Scientist: The target is heme oxygenase (biliverdin-producing).

Target sequence: MTEPAVFSAVVRDRSHAAHSGSEGAGFMTDLMAGRGSLDDYAALVVQHWFIYDALEDAAGRLRANAAVAPFLSAALDRVPSIEADLDHLLGPAWRGSVVPLPTTVRYVERIREVAATWPGGLVAHHYTRYLGDLSGGQFIRRILARQFGFAEDGVRFYRFEEIADTRAFKEGYRELLDRAPWDPEEQERIVEEVLRAYRFNTELFDDLLADRAARVT

Starting minibinder: SDAELARLIRRLGELLADPDSFAADIDETLTRAGRELRAAEDSPQYPRLHRALSRLVGIVVNGRFDPN

Predicted structure:
Amino acid sequence: MTEPAVFSAVVRDRSHAAHSGSEGAGFMTDLMAGRGSLDDYAALVVQHWFIYDALEDAAGRLRANAAVAPFLSAALDRVPSIEADLDHLLGPAWRGSVVPLPTTVRYVERIREVAATWPGGLVAHHYTRYLGDLSGGQFIRRILARQFGFAEDGVRFYRFEEIADTRAFKEGYRELLDRAPWDPEEQERIVEEVLRAYRFNTELFDDLLADRAARVT
Amino acid sequence: SDAELARLIRRLGELLADPDSFAADIDETLTRAGRELRAAEDSPQYPRLHRALSRLVGIVVNGRFDPN
């Protein structure tokens, strides 16, 4: 008989088994391979702005909530970096011209819904976005900076300047997940919400690919 | 050449099977695979290379590995 896996390991294993994110990454593949334009990249950054604006607003509203507060850190905040990137990519009046794609609308609505009714659901989205960014973002930043000639502006989203040791930060976050006072039913709910967040990300890339194709016709 | 593309596709498969063990190689491999994908647009290997690269990009974008 084997010991039950710790919750953070369950989340990782279930996420690996899903596989759906790799098929939905065609937009991002083309972008990172140099087959996308600067306009394609700006479209992605616009959608990130809507998502992280909602996520960080929700986190702020729950800053005193006992289930959520341990996971929150100002060092993770992405909105100021995204806004600096959009100023660089689109000029300072970009707020008047940006529109969320259909998946982005649904993702924002889900973040707001869980923030209002189910704090554990917000942790699922918080984990999915930020630990993903911490793990993969440095590779994405280097590739895109090289391809488009960015120094810092344009790719600030991928750099966590206030986190000196990303490995230690991620380990601490996983310990919080493992110690959370969630029974097995709540843990399964949170796993399903993590998988939903990955599906949103896949569908967002599909929206971006379709949006790109419509501009080229 | 097709032989070079086949070797690259195999390398991507190795990274996909155990991305944590090859984390130090991911940046170089993504960069090289992106360059070869652009060069291979008329190759019969293009769909295979694109699929393999897309799976690795998906893992990187979603952070479903530990580069520690």
């Amino acid at each position: 008989m084997t010991e039950p896996a710790v919750f953070s390991a369950v989340v990782r294993d279930r996420s690996h088994a899903a596989h759906s994110g790799s098929e939905g990454a065609g937009f991002m593949t083309d972008l990172m391979a140099g087959r996308g334009s600067l306009d394609d990249y700006a479209a992605l950054v616009v959608q990130h702005w809507f998502i992280y604006d909602a996520l960080e607003d929700a986190a702020g509203r729950l800053r005193a909530n006992a289930a959520v507060a341990p996971f929150l850190s100002a060092a993770l905040d992405r909105v100021p970096s995204i806004e600096a990137d959009l100023d660089h990519l689109l000029g300072p009046a970009w707020r008047g011209s940006v529109v969320p794609l259909p998946t982005t609308v649904r993702y924002v609505e889900r973040i707001r819904e869980v923030a209002a009714t189910w704090p554990g659901g917000l942790v699922a989205h918080h984990y999915t976005r930020y630990l993903g960014d911490l793990s993969g973002g440095q590779f994405i930043r280097r590739i895109l900076a090289r391809q488009f000639g960015f120094a810092e502006d344009g790719v600030r989203f991928y750099r966590f300047e206030e986190i000196a040791d990303t490995r230690a930060f991620k380990e601490g976050y996983r310990e919080l997940l493992d110690r959370a006072p969630w029974d097995p039913e709540e843990q399964e709910r949170i796993v399903e919400e993590v998988l939903r967040a990955y599906r949103f990300n896949t569908e967002l890339f599909d929206d971006l690919l379709a949006d790109r194709a419509a501009r080229v016709t | 050449s097709d032989a070079e593309l086949a070797r690259l596709i195999r390398r991507l498969g190795e990274l996909l099977a155990d991305p944590d063990s090859f984390a130090a190689d991911i940046d170089e491999t993504l960069t090289r695979a992106g360059r070869e994908l652009r060069a291979a647009e008329d190759s019969p290997q293009y769909p295979r290379l694109h699929r393999a690269l897309s799976r690795l990009v998906g893992i990187v974008v979603n952070g479903r590995f530990d580069p520690n």

However plausible they seem, the structures and binding effects discussed here are computed, not measured.

Is Arg64Asp in the binder predicted to strengthen or weaken the complex?

Colleague: It is predicted to strengthen it greatly. In the binder's C-terminal loop, Arg64 lies against target Ser15 and Tyr198. Asp64 instead forms salt bridges with target Arg12 and Arg174, hydrogen-bonds to Tyr127 and touches Leu131. A negative charge probably suits these arginines much better than another positive one. This variant becomes the incumbent, the design that further swaps build on.

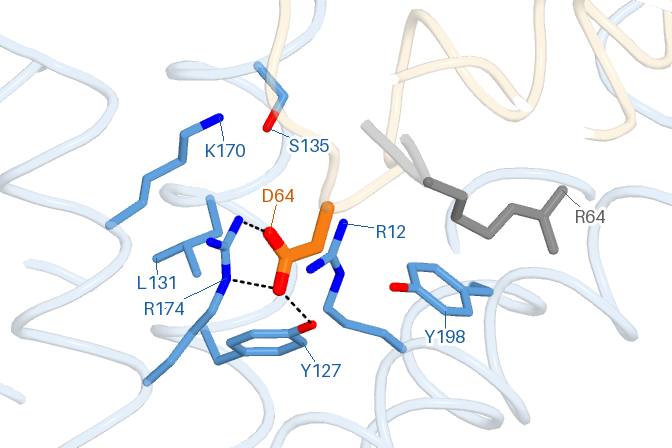
Arg64Asp, with the old side chain gray, the new one orange, and target residues including Arg12, Tyr127 and Arg174 blue. Here and below, any dashes link polar atoms that lie close in one sampled model; the text follows the consensus of the predictions, so the two can differ.

Scientist: With Ser54Arg/Arg55His, is modelled binding tightened or loosened?

Colleague: Loosened, by the look of the prediction. In binder helix 3, position 54 trades its hydrogen bond to target Thr29 for one to the Ser22 backbone. Position 55 gives up a salt bridge with target Glu23 and meets His19 and Ser20. The new contacts may not repay the old, but neither swap can be blamed alone.

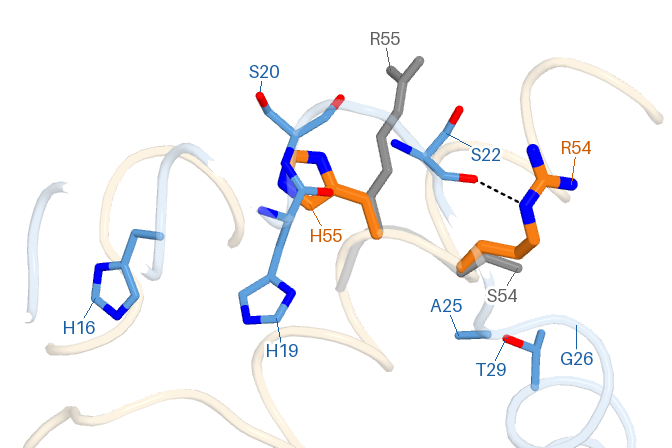
Ser54Arg/Arg55His with target His19, Ser20, Ser22 and Thr29.

Scientist: Is the predicted effect of Leu37Ser on affinity positive, negative, or null?

Colleague: Negative, as computed. Leu37, in binder helix 2, rests against target Arg35, and serine hydrogen-bonds to it instead. An exposed hydrogen bond competes with water, so it may be worth less than leucine's nonpolar contact.

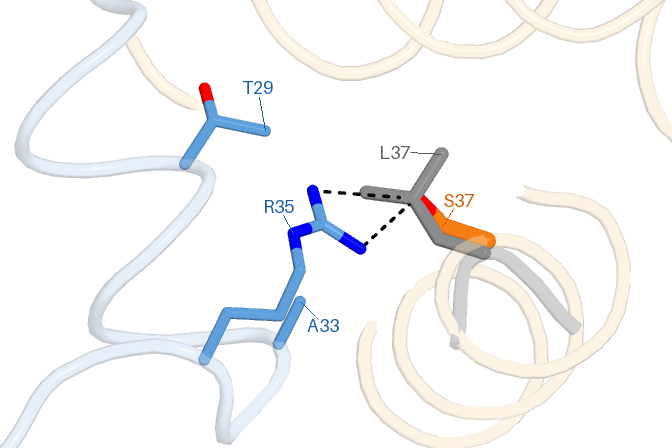
Leu37Ser with target Thr29, Ala33 and Arg35.

Scientist: Would the Val60Gln/Phe65Asn variant be expected to bind less well than the incumbent?

Colleague: Yes, far less well in the prediction. In the incumbent, Val60 of helix 3 and Phe65 of the loop together cover target Gly136 and Phe139, with Val60 also reaching Ile140. The variant cannot be placed reliably, so its contacts are unknown. Polar amides plausibly make a poor match for that greasy patch.

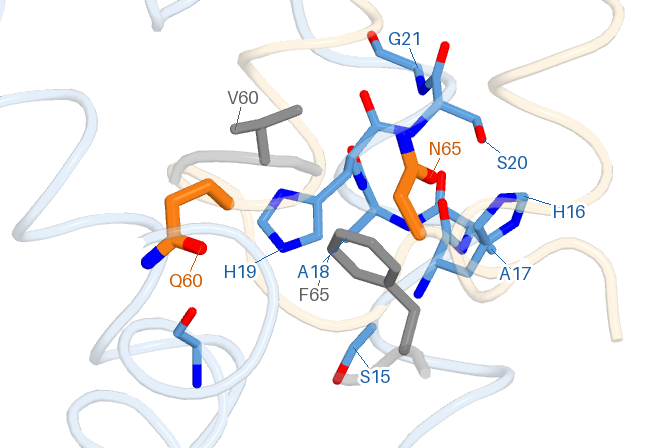
Val60Gln/Phe65Asn laid onto the earlier design's pose, with target residues including His16, His19 and Gly132.

Scientist: Does Ser54Leu/Val57Ser strengthen or weaken the modelled complex?

Colleague: It is predicted to weaken it sharply. Binder Ser54 normally hydrogen-bonds to target Thr29, while Val57, a turn along helix 3, nestles among target Ala25, Met28, Thr29 and Met32. No trustworthy arrangement emerges for the variant. Leucine cannot make that hydrogen bond and serine offers little nonpolar surface, so either swap, or both, could be responsible.

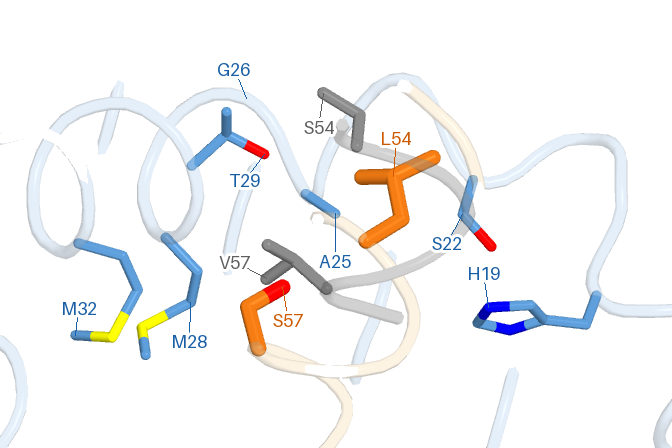
Ser54Leu/Val57Ser with target Ala25, Met28, Thr29 and Met32.

Scientist: With Gly34Ala/Arg55Met, is predicted binding tightened or loosened?

Colleague: Seemingly neither, so the incumbent stays. In binder helix 2, Gly34 only grazes target Ala33, and alanine adds just a brush with Met32. Binder Met55 touches target Ser20 in place of the salt bridge to Glu23. That bridge appears dispensable, unless the swaps offset each other.

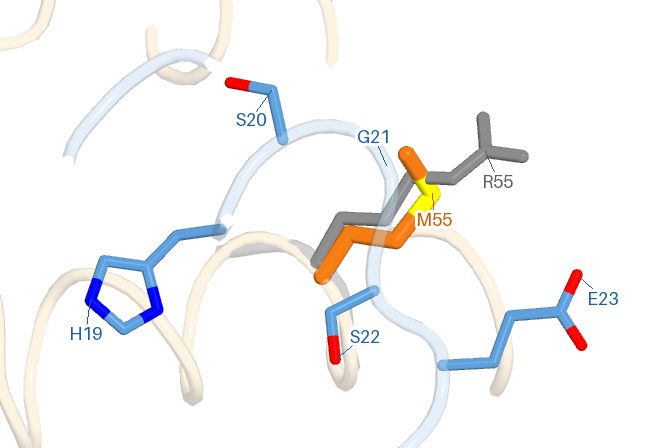
Arg55Met with target Ser20, Ser22 and Glu23.

Scientist: Is the computed effect of Val61Met on affinity positive, negative, or null?

Colleague: Negative, in the model. Val61, in binder helix 3, sits against target Met28 and Phe205. Methionine keeps both and reaches Ile140, but binder Asp64 loses its salt bridge to target Arg12. Perhaps the longer side chain nudges the neighboring loop out of position.

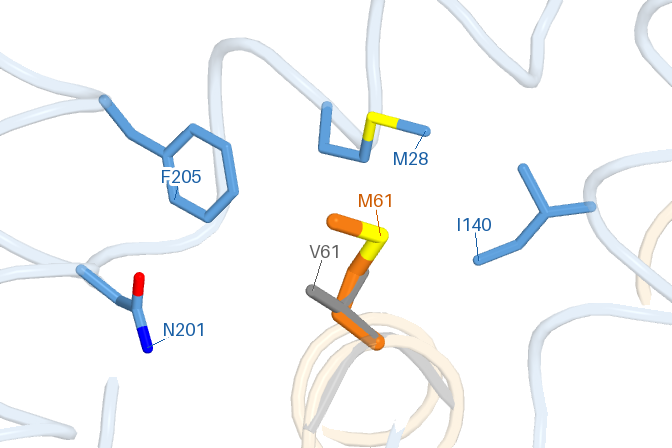
Val61Met with target Met28, Ile140 and Phe205.

Scientist: Would a variant with only Phe65Asn be predicted to bind less well than the incumbent?

Colleague: Yes, its predicted binding is far poorer. The binder's backbone keeps its hydrogen bonds to target Ser135 and Lys170, but the ring's contact with Ser135, Gly136 and Phe139 disappears. That points to the side chain as the important part. This swap alone could account for the earlier Val60Gln/Phe65Asn result, leaving the effect of Val60Gln unknown.

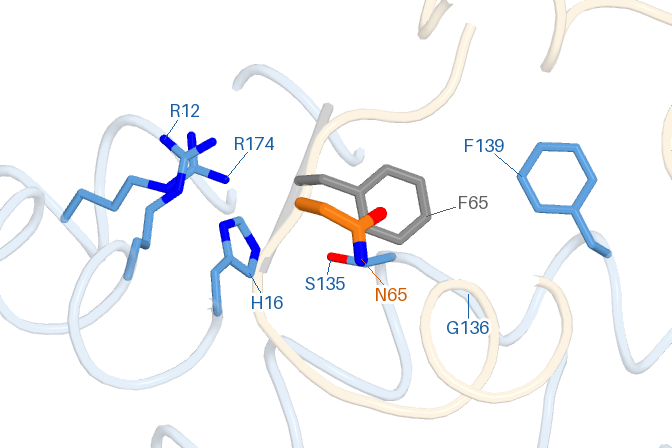
Phe65Asn with target Ser135, Gly136 and Phe139.

Scientist: Is Asp27Glu/Asn62Phe expected to strengthen or weaken the complex?

Colleague: It strengthens the modelled complex, and both swaps join the incumbent. In binder helix 2, Glu27 keeps aspartate's salt bridges to target Arg142 and Arg146 and extends to Ile143. At the end of helix 3, Phe62 gives up a hydrogen bond to target Asn201, stays against His19, Tyr198 and Asn201, and adds Phe205, although binder Val61 loses touch with target Met28 and Phe205. Longer reach and a ring among aromatic neighbors could both help, but their contributions cannot be separated.

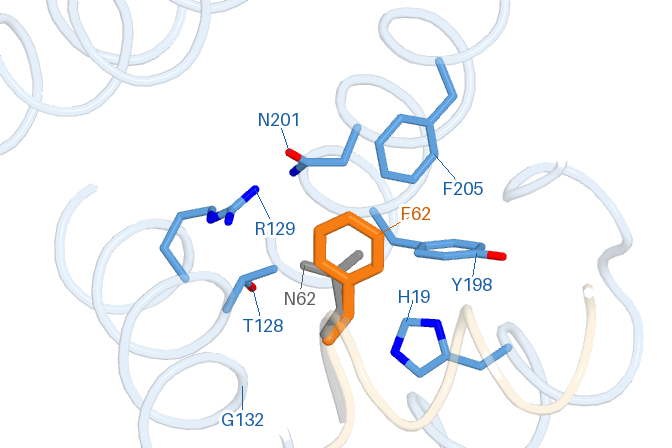
Asn62Phe with target His19, Tyr198, Asn201 and Phe205.

Scientist: With Val60Ile, is computed binding tightened or loosened?

Colleague: Apparently neither, and valine stays. Both side chains meet target Gly136, Phe139 and Ile140 from helix 3. The patch seems to accept a slightly larger branched residue without rewarding it.

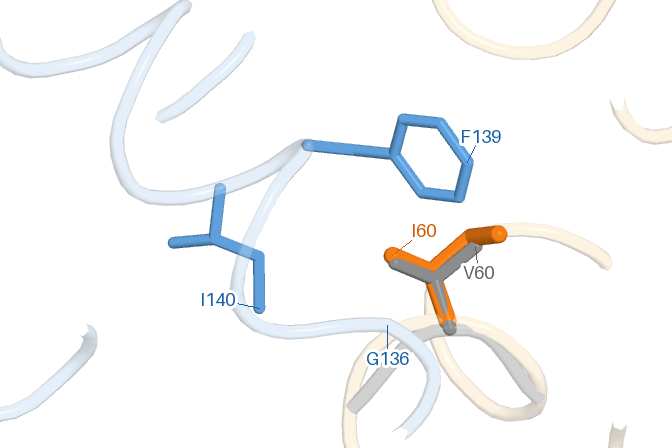
Val60Ile with target Gly136, Phe139 and Ile140.

Scientist: Is the effect of Ala23Ser on predicted affinity positive, negative, or null?

Colleague: Positive in the prediction, so it is carried forward. Ala23, in binder helix 2, hardly reaches target Phe139, whereas serine settles against it. Elsewhere, binder Leu30 gains contact with target Met32 and binder Val61 regains target Met28, while binder Asp20 loses a salt bridge to target Arg12. The hydroxyl shows no hydrogen bond to the target, so the benefit may come from a small shift in how the binder sits.

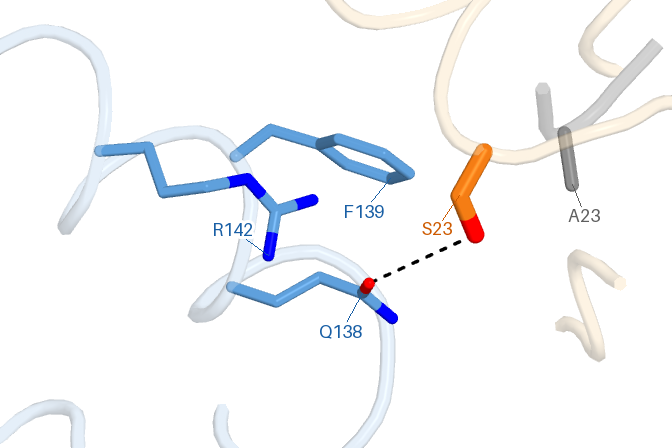
Ala23Ser, with the old binder laid onto the new pose, beside target Gln138, Phe139 and Arg142.

Scientist: Would the Gly58Tyr variant be expected to bind less well than the incumbent?

Colleague: Yes, less well, as modelled. Gly58, in binder helix 3, only skims target His19 and Ala25. Tyrosine presses against those, Ser22 and Gly24, and hydrogen-bonds to target Thr202 and the Tyr198 backbone. However, binder Ser23 and Glu27 come away from target Phe139, and binder Leu30 from target Met32. The bulky ring may gain its contacts at the expense of helix 2.

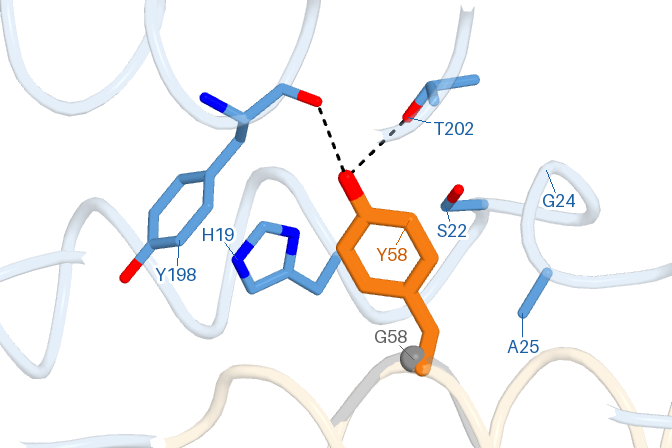
Gly58Tyr with target His19, Ala25, Tyr198 and Thr202.

Scientist: Does Ala6Glu/Leu49Phe strengthen or weaken the predicted complex?

Colleague: It is computed to weaken it. Binder positions 6, in helix 1, and 49, in helix 3, have no lasting contact with the target before or after, so direct contacts don't explain this. Binder Ser23, Glu27 and Leu30 lose the same contacts as with Gly58Tyr, possibly because the binder's helices fit together differently.

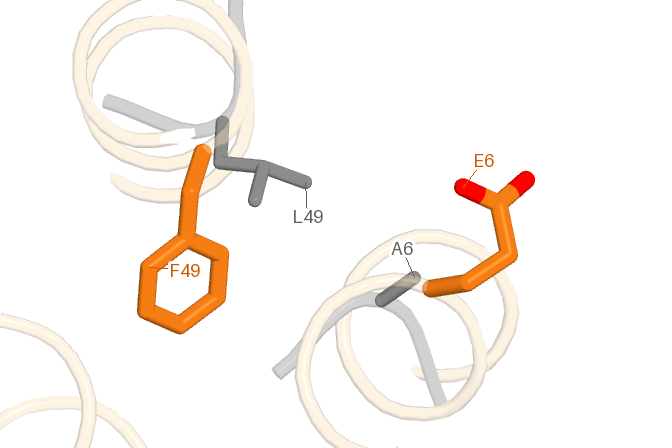
Ala6Glu/Leu49Phe, with no target residue close enough to be drawn.

Scientist: With Pro67His, is modelled binding tightened or loosened?

Colleague: Neither, it seems, and proline stays. In the binder's loop, histidine keeps proline's contact with target Phe139 and adds hydrogen bonds to Gln138 and the Ser135 backbone. Meanwhile binder Asp66 loses a backbone hydrogen bond to target Arg167, so gains and losses may cancel.

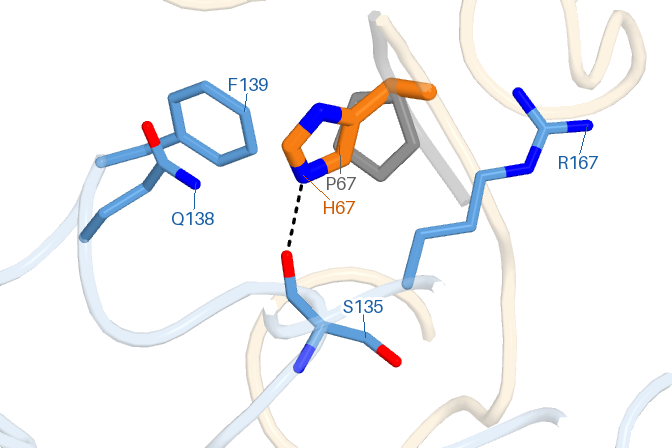
Pro67His with target Ser135, Gln138, Phe139 and Arg167.

Scientist: Is the expected effect of Leu30Ala on affinity positive, negative, or null?

Colleague: The prediction is negative. Leu30 spans target Met32 and Ile143 from binder helix 2, while alanine scarcely reaches Ile143. Binder Ser23 and Glu27 also slip off target Phe139. Leucine probably fills a nonpolar gap and steadies the helix.

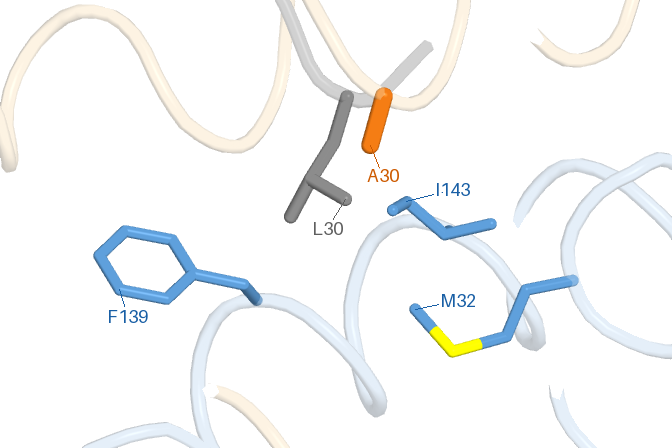
Leu30Ala with target Met32, Phe139 and Ile143.

Scientist: Would the Asn68Gln variant be predicted to bind less well than the incumbent?

Colleague: No, it is predicted to bind about as well, and the swap is not kept. Asn68, at the binder's C-terminus, hydrogen-bonds to target Arg167, which glutamine merely brushes. A bond at a presumably mobile chain end seems to count for little.

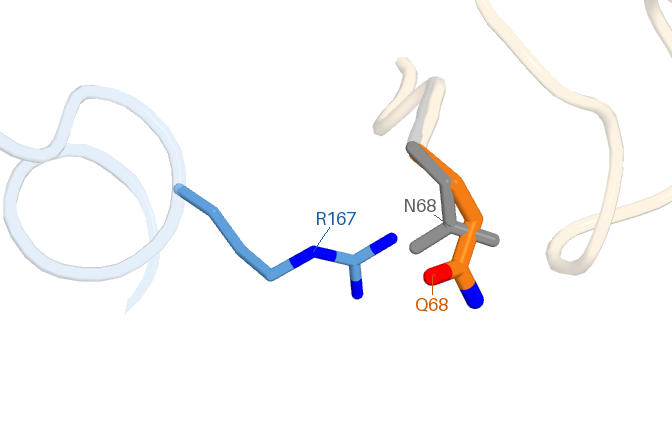
Asn68Gln with target Arg167.

Scientist: Which design comes out best overall?

Colleague: The one carrying Ala23Ser/Asp27Glu/Asn62Phe/Arg64Asp. It is predicted to bind far better than the starting design, with a confidently modelled interface.

Its sequence: SDAELARLIRRLGELLADPDSFSADIEETLTRAGRELRAAEDSPQYPRLHRALSRLVGIVVFGDFDPN

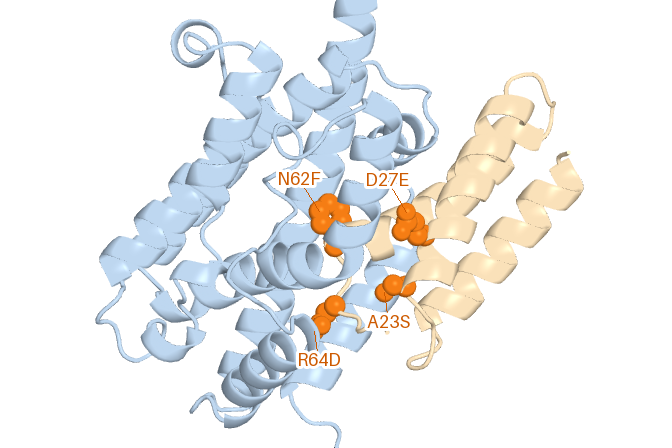
The whole final complex, with the target pale blue, the binder pale orange and the side chains that differ from the start as orange spheres.

Scientist: What does this target want from a binder?

Colleague: The predictions favor nonpolar contacts bordered by matching charges. In the binder's loop, the clearest preferences are aspartate at 64, facing target Arg12, Tyr127 and Arg174, and phenylalanine at 65, over target Gly136 and Phe139.

In helix 2, they favor serine at 23 beside target Phe139, leucine at 30 between target Met32 and Ile143, and leucine over serine at 37. In helix 3, they favor valine or isoleucine at 60 and valine over methionine at 61. Glutamate at 27, facing target Arg142 and Arg146, and phenylalanine at 62, beside target Tyr198 and Phe205, are supported only as a pair. Binder Ser54 and Val57, near target Thr29, look worth keeping, though that evidence also comes from paired swaps.

The predictions argue against arginine at 64, a small polar residue at 65, a shortened side chain at 30 and a bulky ring at 58. They also discourage chasing extra contacts for their own sake, since a gain at one position often comes with losses elsewhere.